# Substitutions in a minibinder directed at an archease domain-containing protein

The target was an archease domain-containing protein from unclassified Gemmatimonadota.

Target sequence: MTLRWLPHTADIRVELTGSSLADLLGQASGAVRELLVGQSVVRPQAVRLLSVSGLDDTELVFAFLRALLDLYYRDQFVPGDAEVSELTYSGEGVRASATIRGELFDAARHEAQPEVKAVTRHGLRVARTDAGWLADVVFDV

Starting minibinder: QSFADQLVAILAKFVPDPKEAAEKVVELAENAENLSDDDKALLVSAFQVLSEYYENLGSEDADADVFKEKLDTLNEILEKLQQ

Folding the sequences together gives this model.
């Protein structure tokens, strides 16, 4: 019998912080950029509008992170600076609107990192802290 | 406040009031001087955001004609910036 090397899933754990939930979401875009293109410079040549919702803060953060990955993998847009313009709570949950500055992927300037397959829902934790907000995030790579 | 920051701040209010956002983008662009290449690209990107919204408006939307007028004005400004 020949031994077969089986691939295994690697996980990347990221801690996000912010003075508010909106600030934490803004910091998330920088973290995702680093996961996607490392230390590559991302110029603010284009803007994308995101609107996401969730049943609670954790689901909101999950939806936002997925939307950032979708910008890159579906649209070839490298997310840079994000600014949350609206964050509102209701009986149906929470919604956030954000602007994302960035640019289309350019192989001459951007070094693509290994594929980020997903944000894992069961590994995601969002909490208030003395300093503001914290999210522990697990990406499946 | 930089041109890019002003433009993004206007677009941040796009969802609640797309018509006012379009008006303010046009006003910002009309008063702009010495835009960098990145600023020009960002303004083109803003035009694409507004255009996509307009294309998704129904023909019966009350604001469609006003929005189209702002898009046409912005397009003329962009053409002049590229000359």
């Amino acid at each position: 019998m020949t031994l077969r090397w089986l691939p295994h899933t690697a996980d990347i754990r990221v801690e996000l912080t912010g003075s508010s939930l909106a600030d934490l979401l803004g910091q998330a875009s920088g973290a995702v950029r680093e996961l996607l293109v490392g230390q590559s410079v991302v110029r603010p040549q284009a803007v994308r509008l995101l609107s996401v919702s969730g049943l609670d803060d954790t689901e909101l953060v999950f939806a936002f992170l997925r939307a950032l990955l979708d910008l890159y993998y579906r649209d070839q847009f490298v997310p840079g600076d994000a600014e949350v313009s609206e964050l509102t709570y209701s009986g149906e949950g929470v919604r956030a609107s954000a602007t994302i500055r960035g640019e289309l992927f350019d192989a001459a300037r951007h070094e693509a990192q290994p594929e980020v397959k997903a944000v894992t829902r069961h590994g995601l934790r969002v909490a208030r802290t003395d300093a503001g907000w914290l999210a522990d995030v697990v990406f499946d790579v | 406040q930089s041109f890019a920051d002003q433009l993004v701040a206007i677009l941040a209010k796009f969802v609640p009031d797309p018509k006012e956002a379009a008006e303010k983008v046009v006003e910002l662009a009309e008063n702009a001087e010495n835009l960098s290449d990145d600023d020009k690209a960002l303004l083109v990107s803003a035009f694409q955001v507004l255009s996509e919204y307009y294309e998704n408006l129904g023909s019966e939307d009350a604001d469609a004609d006003v929005f189209k007028e702002k898009l046409d004005t912005l397009n003329e400004i962009l053409e002049k910036l590229q000359q």

All structures and effects on binding described here were computed, and none was measured.

## The first helix and target V47, T99 and R101

The first trial made the substitution V8I in the binder's first helix, and predicted binding was reduced relative to the starting design, which served as the template. The valine had rested against target T99 and R101, whereas the isoleucine variant could not be placed reliably on the target. Isoleucine is also branched and nonpolar but has an extra carbon, so the space over these strand residues may have been closely fitted to valine.

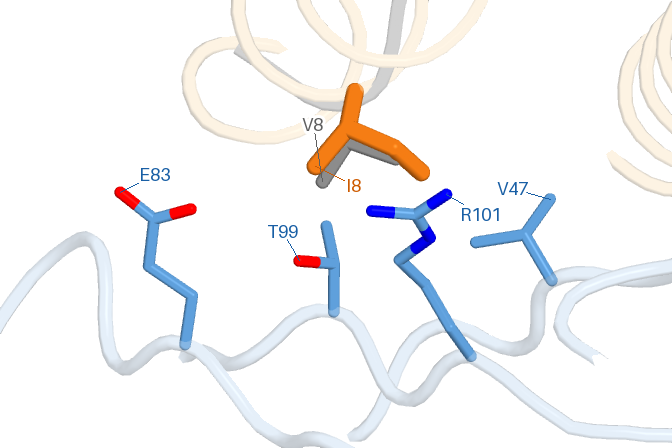
The V8I substitution near target V47, E83, T99 and R101, with the old side chain in gray, the new one in orange and target residues in blue. These views use one predicted model apiece and draw its polar contacts as dashes; only those that persist from model to model count as bonds in the text.

L11K, a turn further along the same helix, scored far below the template. Binder L11 had made a hydrophobic contact with target V47, and with lysine the prediction settled on no dependable arrangement. A charged group is costly to shield from water, and a valine surface probably offered nothing in return.

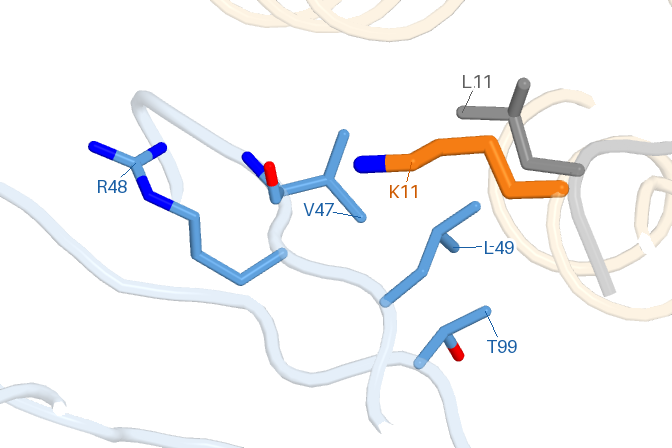
L11K, overlaid on the template's pose, with target V47, R48, L49 and T99.

With D5S, near the start of the first helix, predicted binding was much weaker. Binder D5 had formed a salt bridge with target R101, and the serine variant had no well-defined binding mode. Serine is polar but shorter and uncharged, which suggested that the charge pairing helped to anchor this end of the helix.

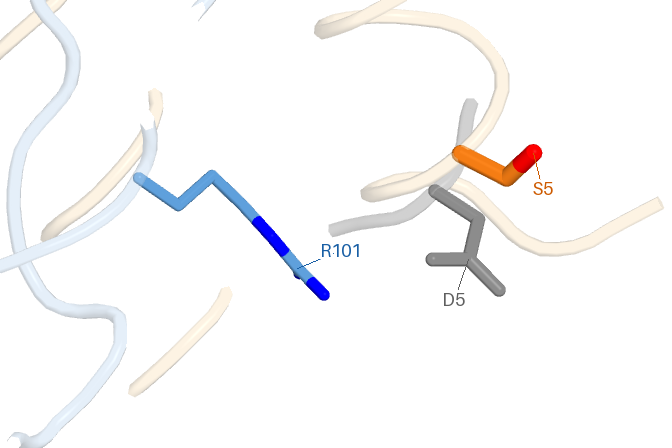
D5S shown beside target R101.

V49W, in the binder's third helix, came out far behind in the prediction. The binder's valine had lain against target L49, and its replacement left the placement of the binder uncertain. Although tryptophan is also hydrophobic, its large, rigid ring system may have been too bulky to lie along the target strand.

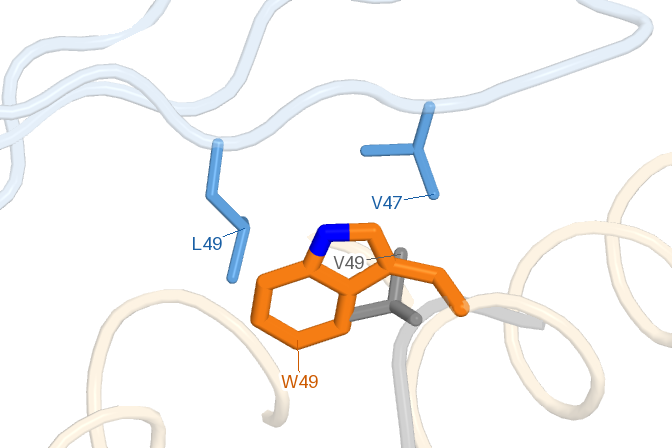
V49W, superimposed on the template's pose, with target V47 and L49.

The next trial, V8T, scored below the template. The contacts of binder V8 with target T99 and R101 again gave way to an unreliable model of the complex. Threonine has nearly the shape of valine, with a hydroxyl replacing a methyl group. Together with the isoleucine result, this implied that position 8 was sensitive to both size and polarity.

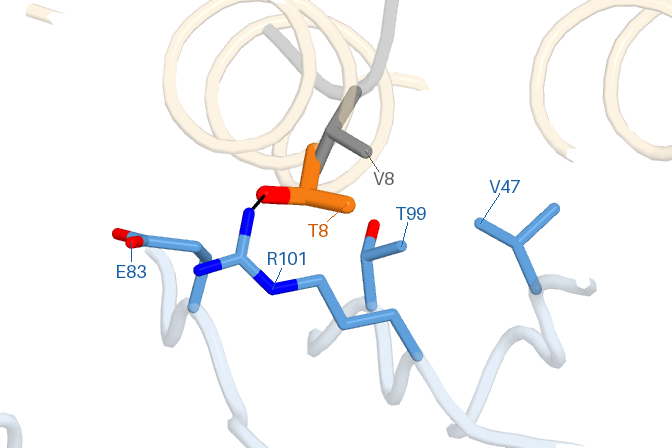
V8T among target V47, E83, T99 and R101.

## The third helix and the target strand from Q45 to L49

Y53Q, further along the third helix, improved predicted binding and became the new template. The tyrosine had made no consistent contact with the target, but the glutamine lay against target L49. Elsewhere, binder V15 took over from F14 in touching L49, binder V8 reached target E83, and binder V49 added a contact with target V47. The slimmer, more flexible side chain may have let both helices settle more closely onto the target.

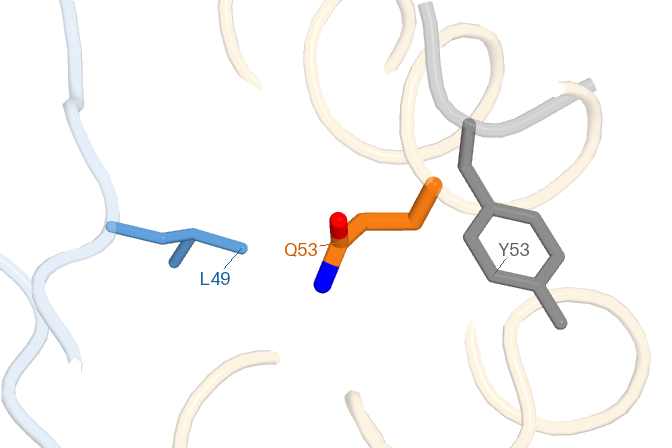
Y53Q next to target L49.

L42Y, made on this template, was expected to reduce affinity greatly. Binder L42 had nestled against target Q45, A46 and V47, with a hydrogen bond between its backbone and that of Q45. No trustworthy pose emerged with tyrosine. The helix ran close to the strand here, and an aromatic ring plausibly disturbed that approach.

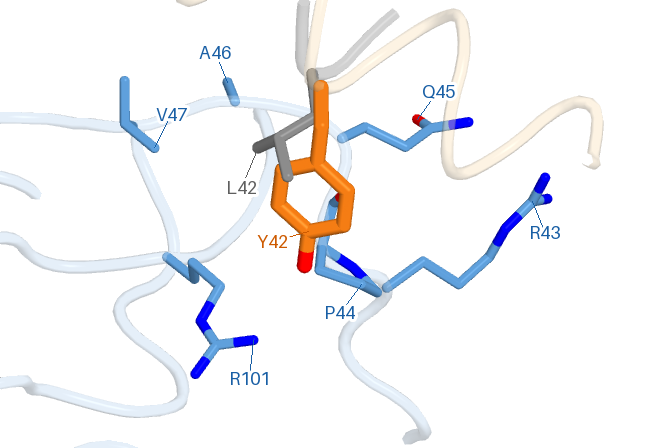
L42Y, placed on the template's pose, with target residues R43 through V47 and R101.

Predicted binding was also far weaker with Q53A. The contact between binder Q53 and target L49 disappeared, the alanine found no lasting partner, and the binder adopted a different pose. Removing the tyrosine's bulk therefore seemed insufficient to explain the earlier gain, and the glutamine itself probably contributed.

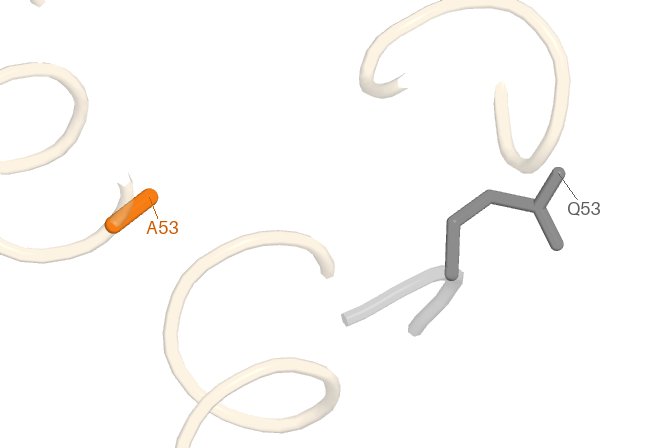
Q53A, with the template laid onto the variant's pose and no target residue near enough to be drawn.

V49E came out ahead in the prediction and was carried forward alongside Q53. The valine had touched target V47 and L49. The glutamate kept those contacts, extended to target R48 and formed a hydrogen bond with the backbone of L49. Its methylene groups could lie along the strand while its carboxylate accepted a hydrogen bond, a combination unavailable to valine or tryptophan that may explain the gain. The positive charge of R48 may also have helped, although no salt bridge to it was modelled.

The rest of the interface shifted too. Binder L11 moved from target V47 to L49, binder A12 met target E83, and binder V8 gained a backbone hydrogen bond with target T99. Binder D38 lost its contact and salt bridge with target R43.

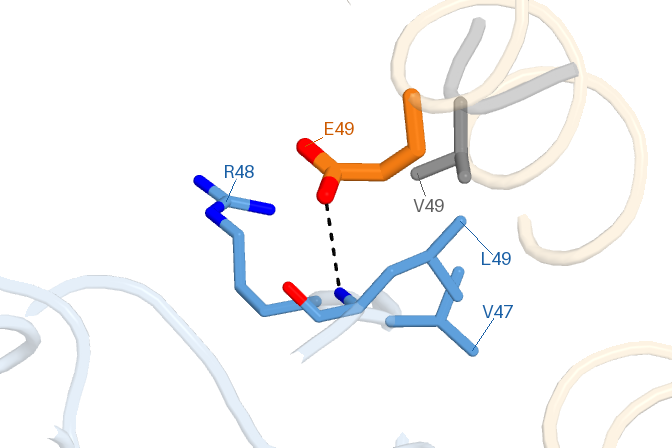
V49E alongside target V47, R48 and L49.

Q53L scored far below the updated template. By this stage binder Q53 only grazed target L49, yet the leucine variant could not be docked with any certainty. So light a contact did not explain so large a loss. Glutamine's polar, unbranched side chain may have suited the margin of the interface better than tyrosine, alanine or leucine did.

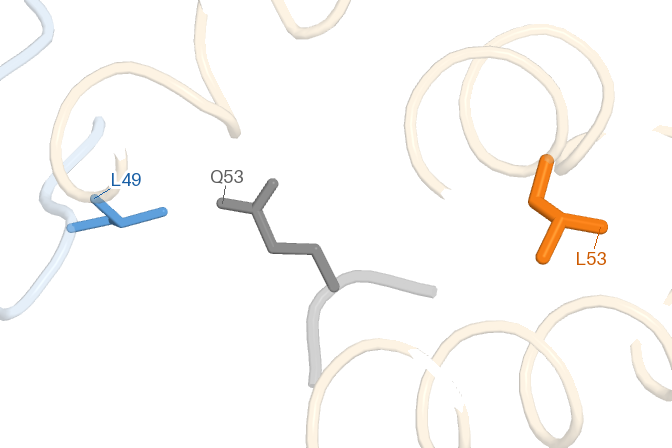
L53 of the Q53L variant, set onto the template's pose, near target L49.

With L42F, predicted binding was greatly reduced. In the current template, binder L42 touched target Q45 and A46, whereas the phenylalanine left Q45 and lay against A46, V47 and R101. Binder L11 regained target V47, but the backbone hydrogen bond from binder V8 to target T99 was lost, as was the contact of binder A12 with target A98. The ring seemed to find room at the expense of the first helix's fit. Since tyrosine had also scored poorly, aromatic bulk was a likelier cause than tyrosine's hydroxyl.

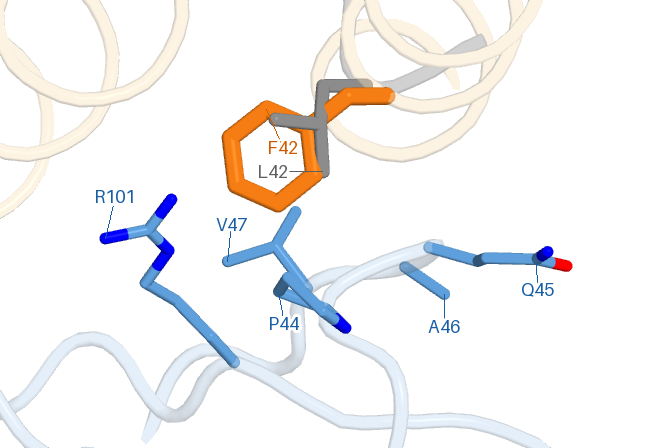
L42F with target P44, Q45, A46, V47 and R101.

## The two helices across target V47, L49, E83 and T99

The trial of L11E gave much weaker predicted binding. Binder L11 now sat against both target L49 and T99, and glutamate left the complex without a credible pose. Both a positive and a negative side chain had scored far below leucine, which pointed to a need for nonpolar contact at this position.

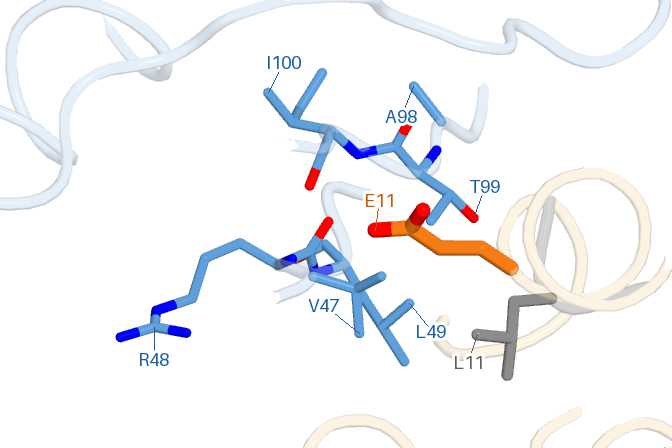
L11E, overlaid on the template's pose, with target V47, R48, L49, A98, T99 and I100.

E49Y was expected to reduce affinity sharply. Binder E49 had stretched along target V47, R48 and L49 and bonded to the L49 backbone, while the tyrosine variant had no reliable placement. Tyrosine can form hydrogen bonds, but its hydroxyl sits at the far end of a rigid ring. As with tryptophan, the ring was probably a poor fit against the strand.

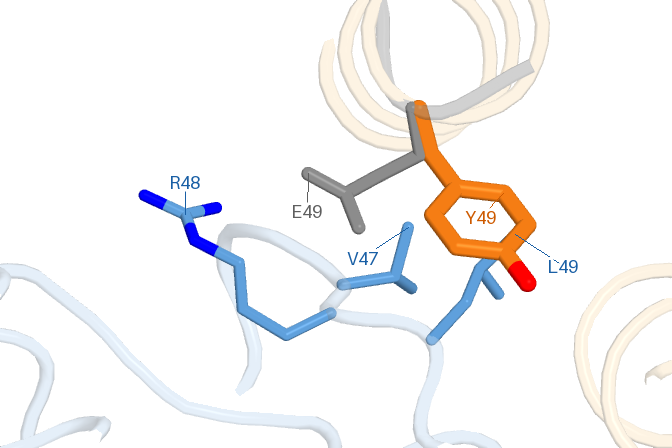
E49Y, superimposed on the template's pose, beside target V47, R48 and L49.

A12L, in the first helix, came out behind in the prediction. Binder A12 had touched target E83 and A98 and made a backbone hydrogen bond with T99. The leucine lay against target E83, S97, A98 and T99 but lacked that bond. Binder V8 also lost its backbone hydrogen bond with T99, and binder V15 drew away from target S97, although binder L11 picked up target V47. The larger side chain may have propped the helix away from the sheet, trading polar interactions for a broader but less useful contact.

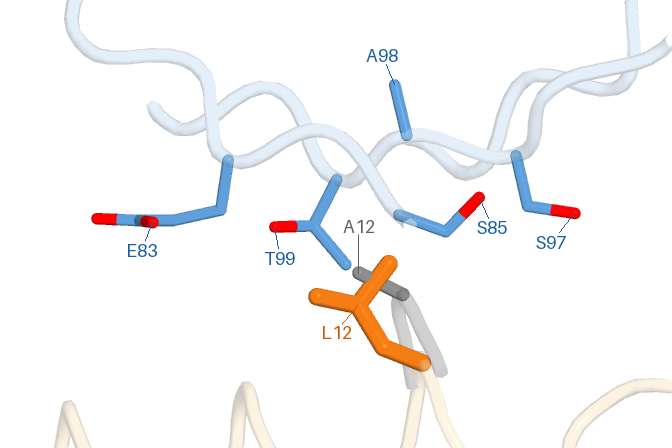
A12L near target E83, S85, S97, A98 and T99.

A12T was expected to enhance affinity, and it was retained in the template. Like alanine, the threonine touched target E83 and kept the backbone hydrogen bond with T99. It exchanged the A98 contact for target V84 and the loop residue S85, and added a further hydrogen bond with T99, while binder V8 lost its own. A compact side chain bearing a hydroxyl apparently suited this partly polar patch, filling more space than alanine without the bulk of leucine.

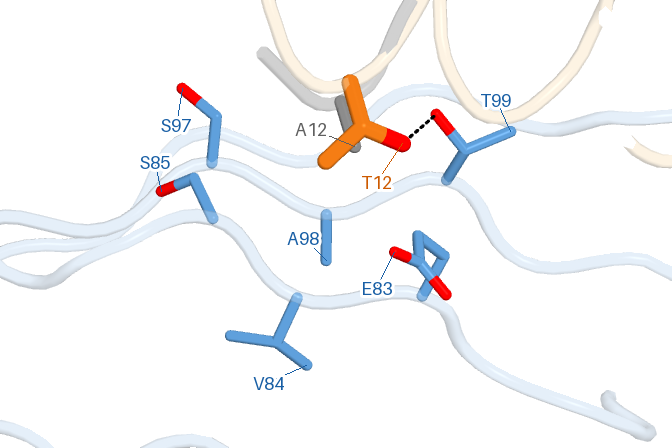
A12T with target E83, V84, S85, S97, A98 and T99.

A46S, in the binder's third helix, scored below the template and was not kept. Both the alanine and the serine only brushed target V47, so the contacts did not account for the difference. Serine's lower tendency to form helices was one possible cause.

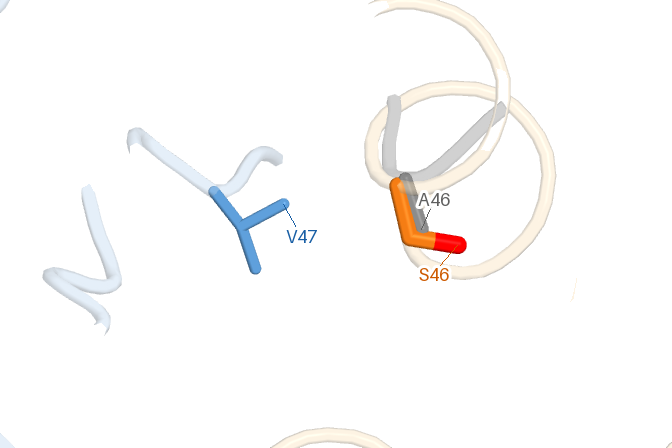
The binder substitution A46S near target V47.

## The interface as a whole

The best design combined Y53Q, V49E and A12T. Its predicted binding was far stronger than that of the starting design, and its interface was modelled with confidence.

Final minibinder: QSFADQLVAILTKFVPDPKEAAEKVVELAENAENLSDDDKALLVSAFQELSEQYENLGSEDADADVFKEKLDTLNEILEKLQQ

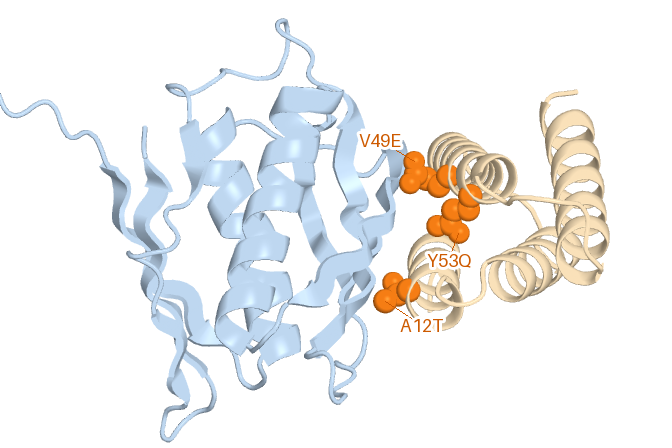
The final complex, with the target in pale blue, the binder in pale orange and the side chains that differ from the start as orange spheres.

The predictions favored a binder that laid two helices across the target's strands. In the first helix, they favored aspartate at position 5 to pair with target R101, valine at 8 against E83, T99 and R101, and nonpolar leucine at 11 against L49 and T99. Position 12 did best with threonine, small enough to sit by target E83, V84 and S85 and able to hydrogen bond with T99. Binder V15 added contact with target L49 but was never varied.

In the third helix, the preferred residues were leucine at 42 against target Q45 and A46, alanine at 46, glutamate at 49 to follow the strand and bond to the backbone of target L49, and glutamine at 53 on the margin. Binder D38 and S45, also untested, hydrogen bonded with target Q45 and the V47 backbone, respectively.

The predictions disfavored aromatic rings at binder positions 42, 49 and 53, charge at 11, loss of the acid at 5, a larger or more polar residue at 8, leucine at 12, serine at 46, and alanine or leucine at 53. Overall, they favored modestly sized nonpolar side chains over the target's strands, with polar groups placed where a hydrogen-bonding or charged partner was within reach.